A protein surface that mixes hydrocarbon side chains, charged groups and exposed backbone poses a problem of desolvation: a binder must cover the nonpolar parts while compensating the polar groups for the water they lose. The surface considered here belongs to a Paenibacillus protein of the glyoxalase/bleomycin resistance protein/dihydroxybiphenyl dioxygenase family, and its partner is a 63-residue minibinder. All structures and binding outcomes described here are computed rather than measured.

The target sequence is: MSFPNPMDPILGIRFVVSSSNLRESVKFYGETLGLKEVSSGSEFTRYDIGGMNLDIIPGAIKKEKQNQLAISLSDPHLVFEVDPQRYERMKWLLIREDITLLELSDLEGRNKMFFKDPDGNLNAILSG

The starting binder sequence is: SIVLRTVAEMREMGFKPTRVERRELEGRLFAFIDFENEKGKKVTVINLISPEDFEEVERLFAQ

Here is the predicted structure of the unmutated complex.
Amino acid sequence: MSFPNPMDPILGIRFVVSSSNLRESVKFYGETLGLKEVSSGSEFTRYDIGGMNLDIIPGAIKKEKQNQLAISLSDPHLVFEVDPQRYERMKWLLIREDITLLELSDLEGRNKMFFKDPDGNLNAILSG
Amino acid sequence: SIVLRTVAEMREMGFKPTRVERRELEGRLFAFIDFENEKGKKVTVINLISPEDFEEVERLFAQ
Repeated sequence: MSFPNPMDPILGIRFVVSSSNLRESVKFYGETLGLKEVSSGSEFTRYDIGGMNLDIIPGAIKKEKQNQLAISLSDPHLVFEVDPQRYERMKWLLIREDITLLELSDLEGRNKMFFKDPDGNLNAILSG
Repeated sequence: SIVLRTVAEMREMGFKPTRVERRELEGRLFAFIDFENEKGKKVTVINLISPEDFEEVERLFAQ
């Protein structure tokens, strides 16, 4: 049996983040990053991210025997692309919250910054 | 300090520090630490820092 695209049509994509403290994660994704919440319940919070869902679910154990904030560029991560003004605003806000940033510059005139959520999940913002 | 810990972790990822700079933005002091790996990839780590801790960082890179 051979189909050129065996999963076609894909009906949608979801990204799931496990959280050790749902309130803390909601503050980060919903307030600090300002993502639009589309629904929530006692066991999840769901955000719209460019037409697909980001689900925050409880049940993670923080992956730290010590608070390591170094950023691995090879980890899977979401990239939020925003205009340059919002990029600079978010950069300043993340710095003020004492979140370590790792910024790649000179990506053909674009900047990209990496940072971690409260549970150590990698995120990035790219300047448009 | 978190900056010294970050430098150590970047070194474990194969990055070497190449420059440390401080910048004052809106009355707060930030360390800007440039790194480069063996493939020539360049990154900047940005963190809030005290003047005291920045002097310690500078001593590490002045050697």

Each round makes one swap in the parent, meaning the best design so far. Swaps always refer to binder residues.

The first round places N47L in the binder's third strand. The starting design has no reliably modelled pose, so the asparagine's contacts are unknown. With the parent as the baseline, N47L keeps predicted affinity about level. The pose remains uncertain, and the swap is not kept.

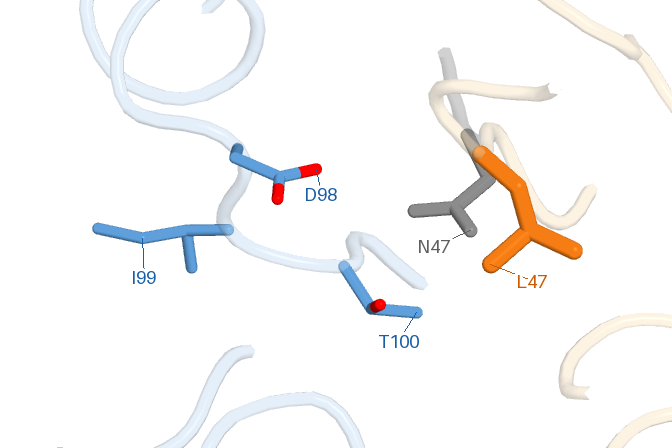
N47L near target D98, I99 and T100, with the old side chain in gray, the new one in orange and target residues in blue. The close-ups each come from a single predicted structure, whose polar contacts are dashed; the text counts only contacts that most of the models share.

N47D replaces the same neutral amide with a carboxylate of similar shape. With this swap, the modelled complex seems about as tightly bound as the parent, and its pose is still unsettled. Neither charge nor hydrophobicity appears decisive here, and asparagine stays.

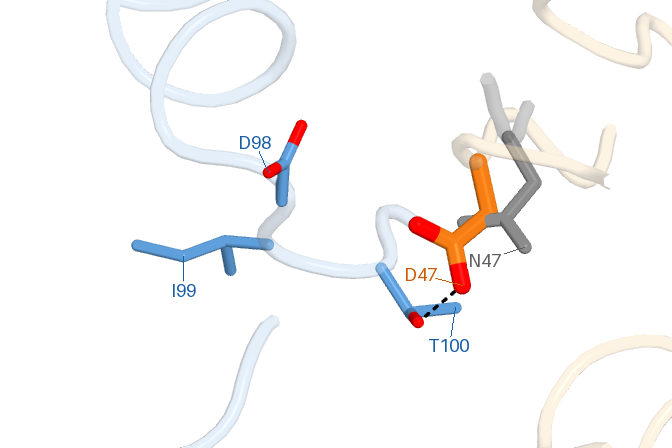
N47D shown with target D98, I99 and T100.

N47W puts a large indole in place of that asparagine. This binder ends up binding worse in the prediction. No dependable pose offers an explanation, but since leucine and aspartate are tolerated, bulk is a plausible cause.

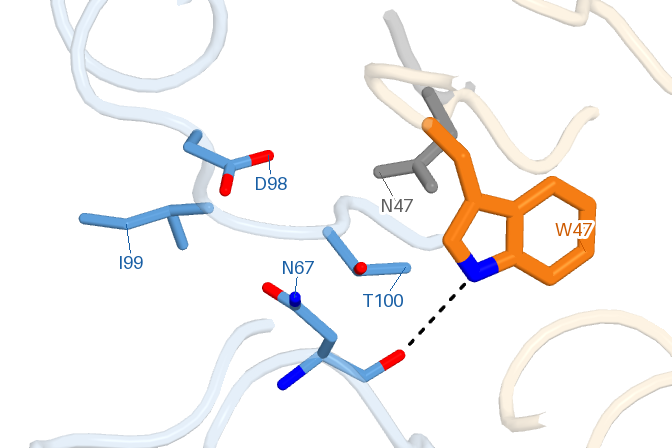
N47W shown with target N67, D98, I99 and T100.

E9Y moves to the binder's first helix, where the glutamate's partners are likewise undefined. Carrying E9Y, the binder is expected to attach with roughly equal firmness. The tyrosine does acquire a defined position, resting against target A70 and hydrogen bonding to its backbone. These contacts bring no evident advantage, and the parent is unchanged.

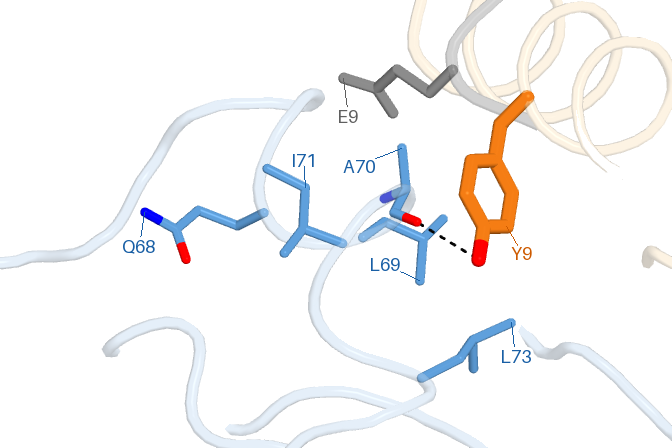
E9Y beside target Q68, L69, A70, I71 and L73.

T44Y exchanges a small third-strand residue, whose contacts cannot be assigned, for an aromatic one. Relative to the parent, it lowers predicted affinity. The variant has no trustworthy pose either, so poor accommodation of the ring is only a conjecture.

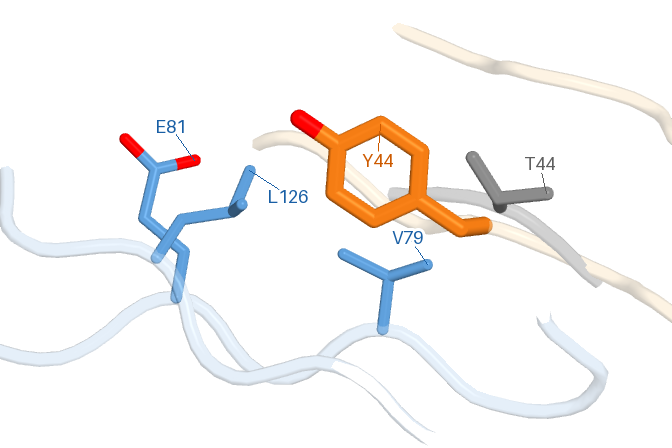
T44Y with target V79, E81 and L126, the old binder superimposed on the new pose.

T44L gives the same threonine an aliphatic replacement. With T44L, the computed complex seems more loosely bound, again without a clear geometry. Both replacements remove a β-branched residue well suited to strands, which may be their shared cost. Threonine is retained.

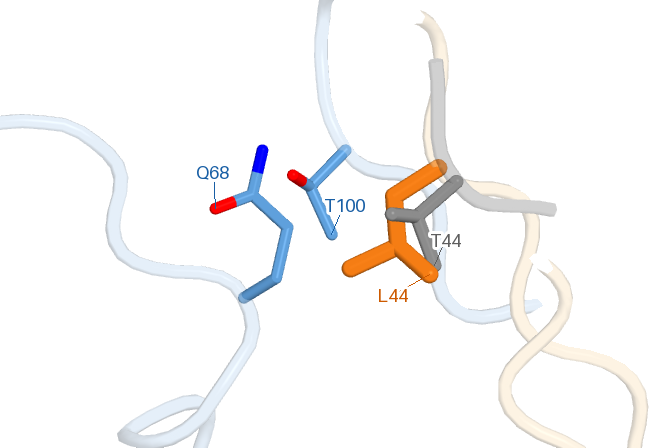
T44L with target Q68 and T100, the old binder superimposed on the new pose.

V43E introduces charge at the neighboring valine, whose partners are also unresolved. The binder ends up with worse predicted binding, and valine stays. No contacts can be read for the glutamate, though a carboxylate would be costly to bury if this position faces nonpolar surface.

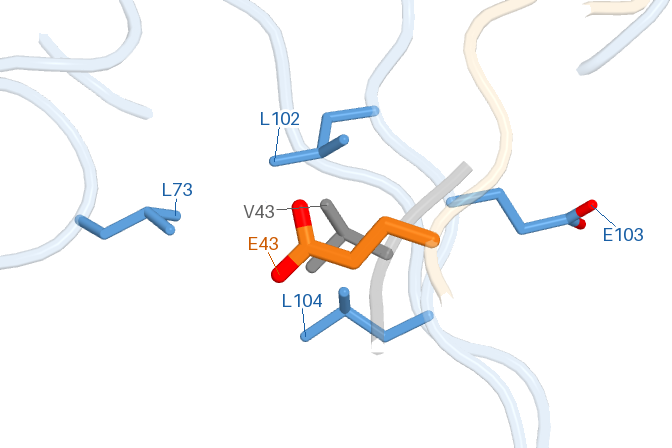
V43E near target L73, L102, E103 and L104.

I46Y replaces a third-strand isoleucine that has no assignable contacts. Carrying I46Y, the binder is predicted to attach more firmly, and this variant becomes the parent. The pose is now well defined: the tyrosine lies against target K91, I95, L101 and E103 and hydrogen bonds to E103, while its backbone pairs with that of target L101. A ring with a polar tip probably suits this patch, where hydrocarbon surface adjoins charged groups.

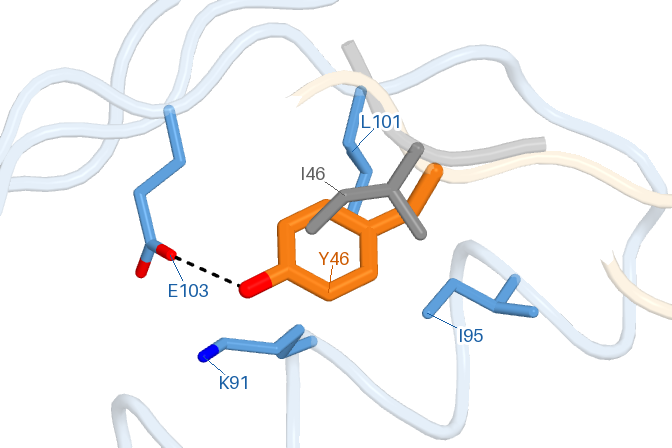
I46Y among target K91, I95, L101 and E103.

Y46A cuts that side chain back to a methyl group, removing the ring that meets target K91, I95, L101 and E103. Against the new parent, the swap greatly lowers predicted affinity, and the binder can no longer be placed reliably. Alanine and isoleucine are both capable of backbone pairing, so the tyrosine side chain appears to be what anchors the strand. Y46 is kept.

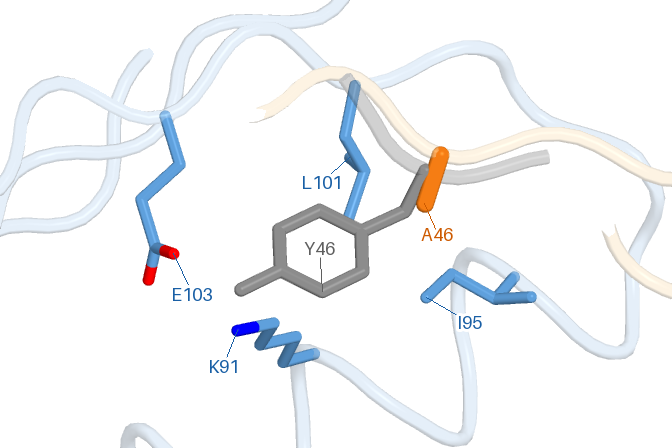
Y46A among target K91, I95, L101 and E103.

V45L lengthens the adjacent residue, a valine that only grazes target T100, L101 and L102. With V45L, the modelled complex seems far more tightly bound, and the swap is carried forward. The leucine settles against target L102, suggesting that its extra reach fills space valine leaves open. Changes elsewhere may contribute: binder I2 meets target Q66, binder T6 meets target L102, and binder N47 hydrogen bonds to target D98, although binder E9 loses its hydrogen bond to the backbone of target L69.

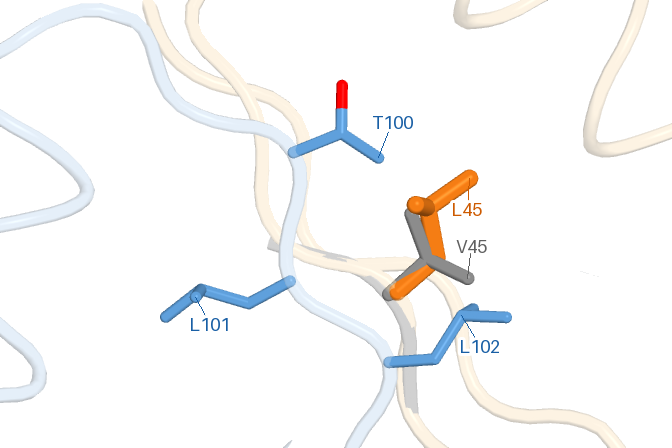
V45L beside target T100, L101 and L102.

F30V shrinks a second-strand phenylalanine that rests on target W92 and I95. The binder ends up binding better in the prediction and becomes the parent. Valine keeps only the I95 contact. Meanwhile binder L48 reaches target I95 and binder E9 regains its bond to the target L69 backbone, while contacts of binder I2 with target Q66 and binder E9 with target I71 lapse. The smaller, strand-favoring residue may let the binder seat more comfortably against the target helix.

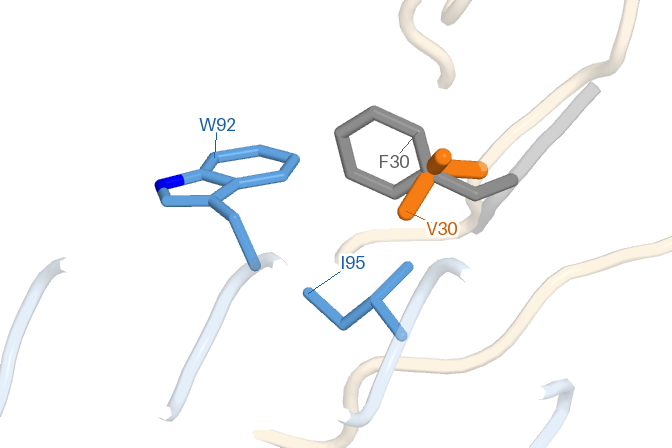
F30V facing target W92 and I95.

L45E puts a carboxylate where leucine contacts target L102. Carrying L45E, the binder is expected to attach less firmly, so leucine remains. The glutamate still touches target L102 and adds T100, and binder E9 recovers contact with target I71. The likely penalty is the desolvation of a charge beside a hydrophobic side chain. Together with the valine result, this suggests that the position needs both reach and nonpolar character.

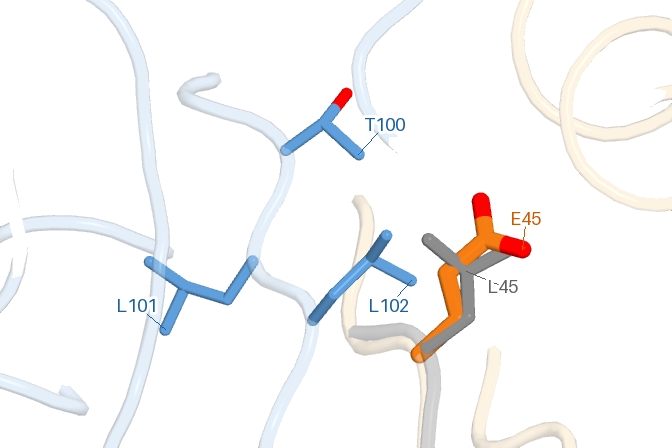
L45E beside target T100, L101 and L102.

R5H alters a first-helix arginine that lies against the target loop at N67. With the parent as the baseline, predicted affinity is essentially unchanged. Histidine preserves the contact and adds a hydrogen bond to the N67 backbone, which may merely replace one made with water. The swap is not adopted.

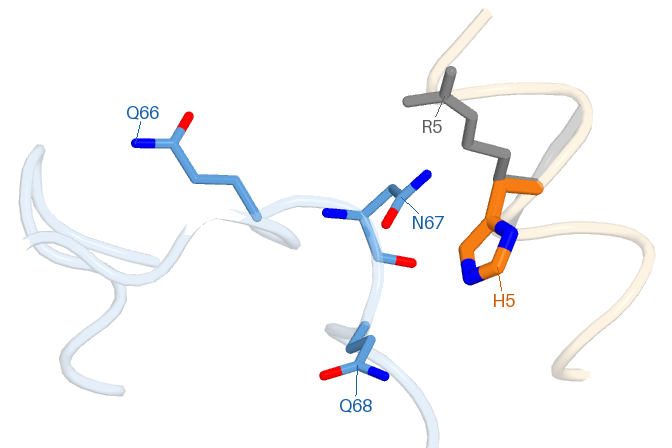
R5H near target Q66, N67 and Q68.

M10Y replaces a methionine in the same helix that touches target A70 and L102. With M10Y, the computed complex seems more loosely bound, and methionine stays. Tyrosine keeps L102 and hydrogen bonds to the backbone of target I71, but gives up A70. Although binder I2 gains target Q68, binder T6 loses target L102, and binder E9 loses both its Q68 contact and its bond to the L69 backbone. The rigid ring probably shifts a helix that flexible methionine allows to sit well.

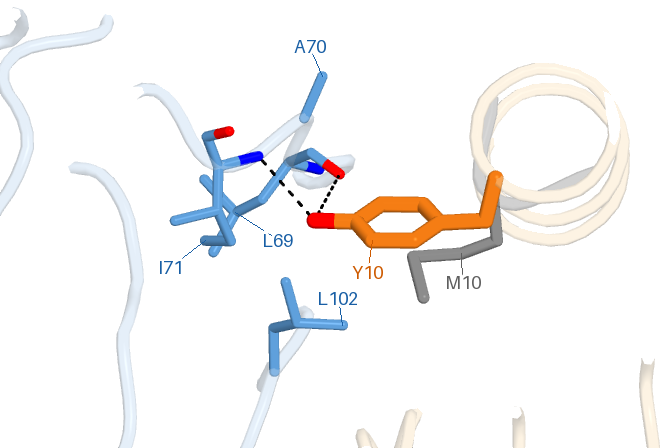
M10Y among target L69, A70, I71 and L102.

L25F enlarges a first-strand leucine lying against target W92 and R96. The binder ends up binding about as well as before in the prediction, and the parent stands. Phenylalanine meets the same residues, apparently gaining little from placing a ring near the indole and guanidinium groups.

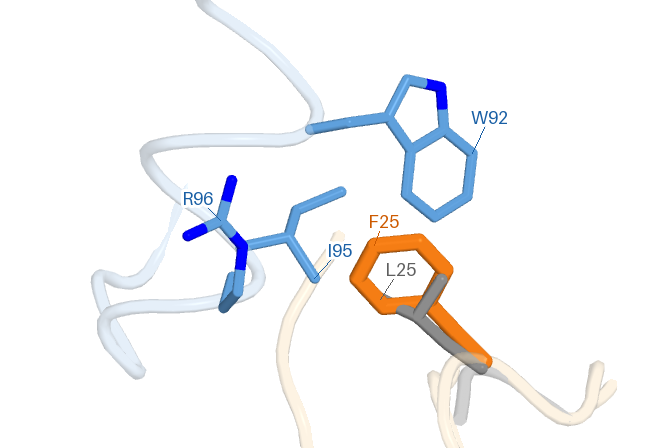
L25F facing target W92, I95 and R96.

L25S instead gives that leucine's place against target W92 and R96 to a small polar residue. Carrying L25S, the binder is predicted to attach with much the same firmness, and leucine is retained. Serine only brushes target W92, while binder V30 comes into contact with that ring. This may compensate, or position 25 may simply contribute little.

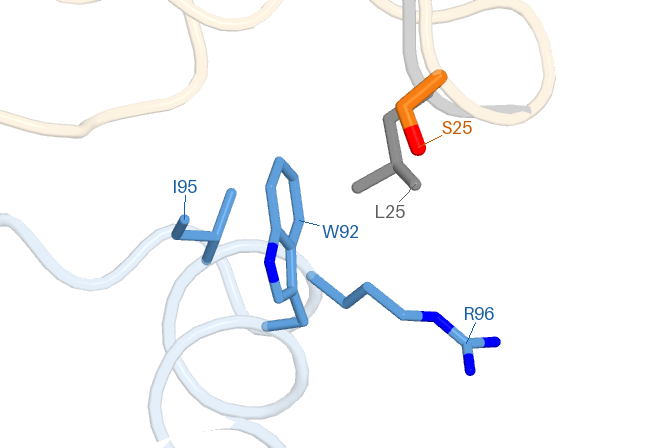
L25S facing target W92, I95 and R96.

The best design overall is I46Y+V45L+F30V, which has a well-defined modelled interface and is predicted to bind far better than the start.

Its sequence is: SIVLRTVAEMREMGFKPTRVERRELEGRLVAFIDFENEKGKKVTLYNLISPEDFEEVERLFAQ

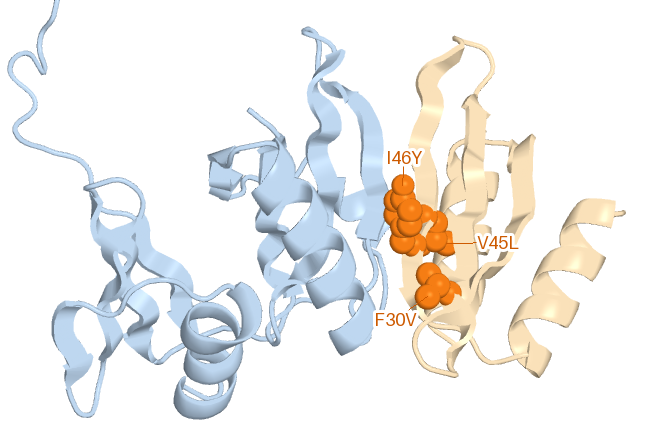
The final complex, with the target in pale blue, the binder in pale orange and side chains that differ from the start as orange spheres.

The predictions favor a binder that lays a strand along target residues L101 to L104, with backbone hydrogen bonds from binder T44 to target E103 and from binder Y46 to target L101. The side chains of this strand appear to carry the interface. Position 46 favors tyrosine, which covers target I95 and L101 and, in the final model, hydrogen bonds to K91 and E103. Position 45 favors a nonpolar residue long enough to reach target L102, as leucine is. Valine suits position 43, against target L102 and L104, and threonine suits position 44. Position 47 accepts several medium-sized residues, although these are compared only in the starting design, and its asparagine ultimately hydrogen bonds to target D98 and T100.

Around this strand, the models prefer compact valine at binder position 30, against target I95, and flexible methionine at position 10, between target A70 and L102. Binder positions 5, 9 and 25 tolerate the alternatives tried. The predictions disfavor negative charge at 43 or 45, truncation at 46, larger replacements at 44, and bulky aromatic rings at 10, 30 or 47. On this surface, an added contact or hydrogen bond does not by itself improve predicted binding; the side chain also has to match its surroundings in size and polarity.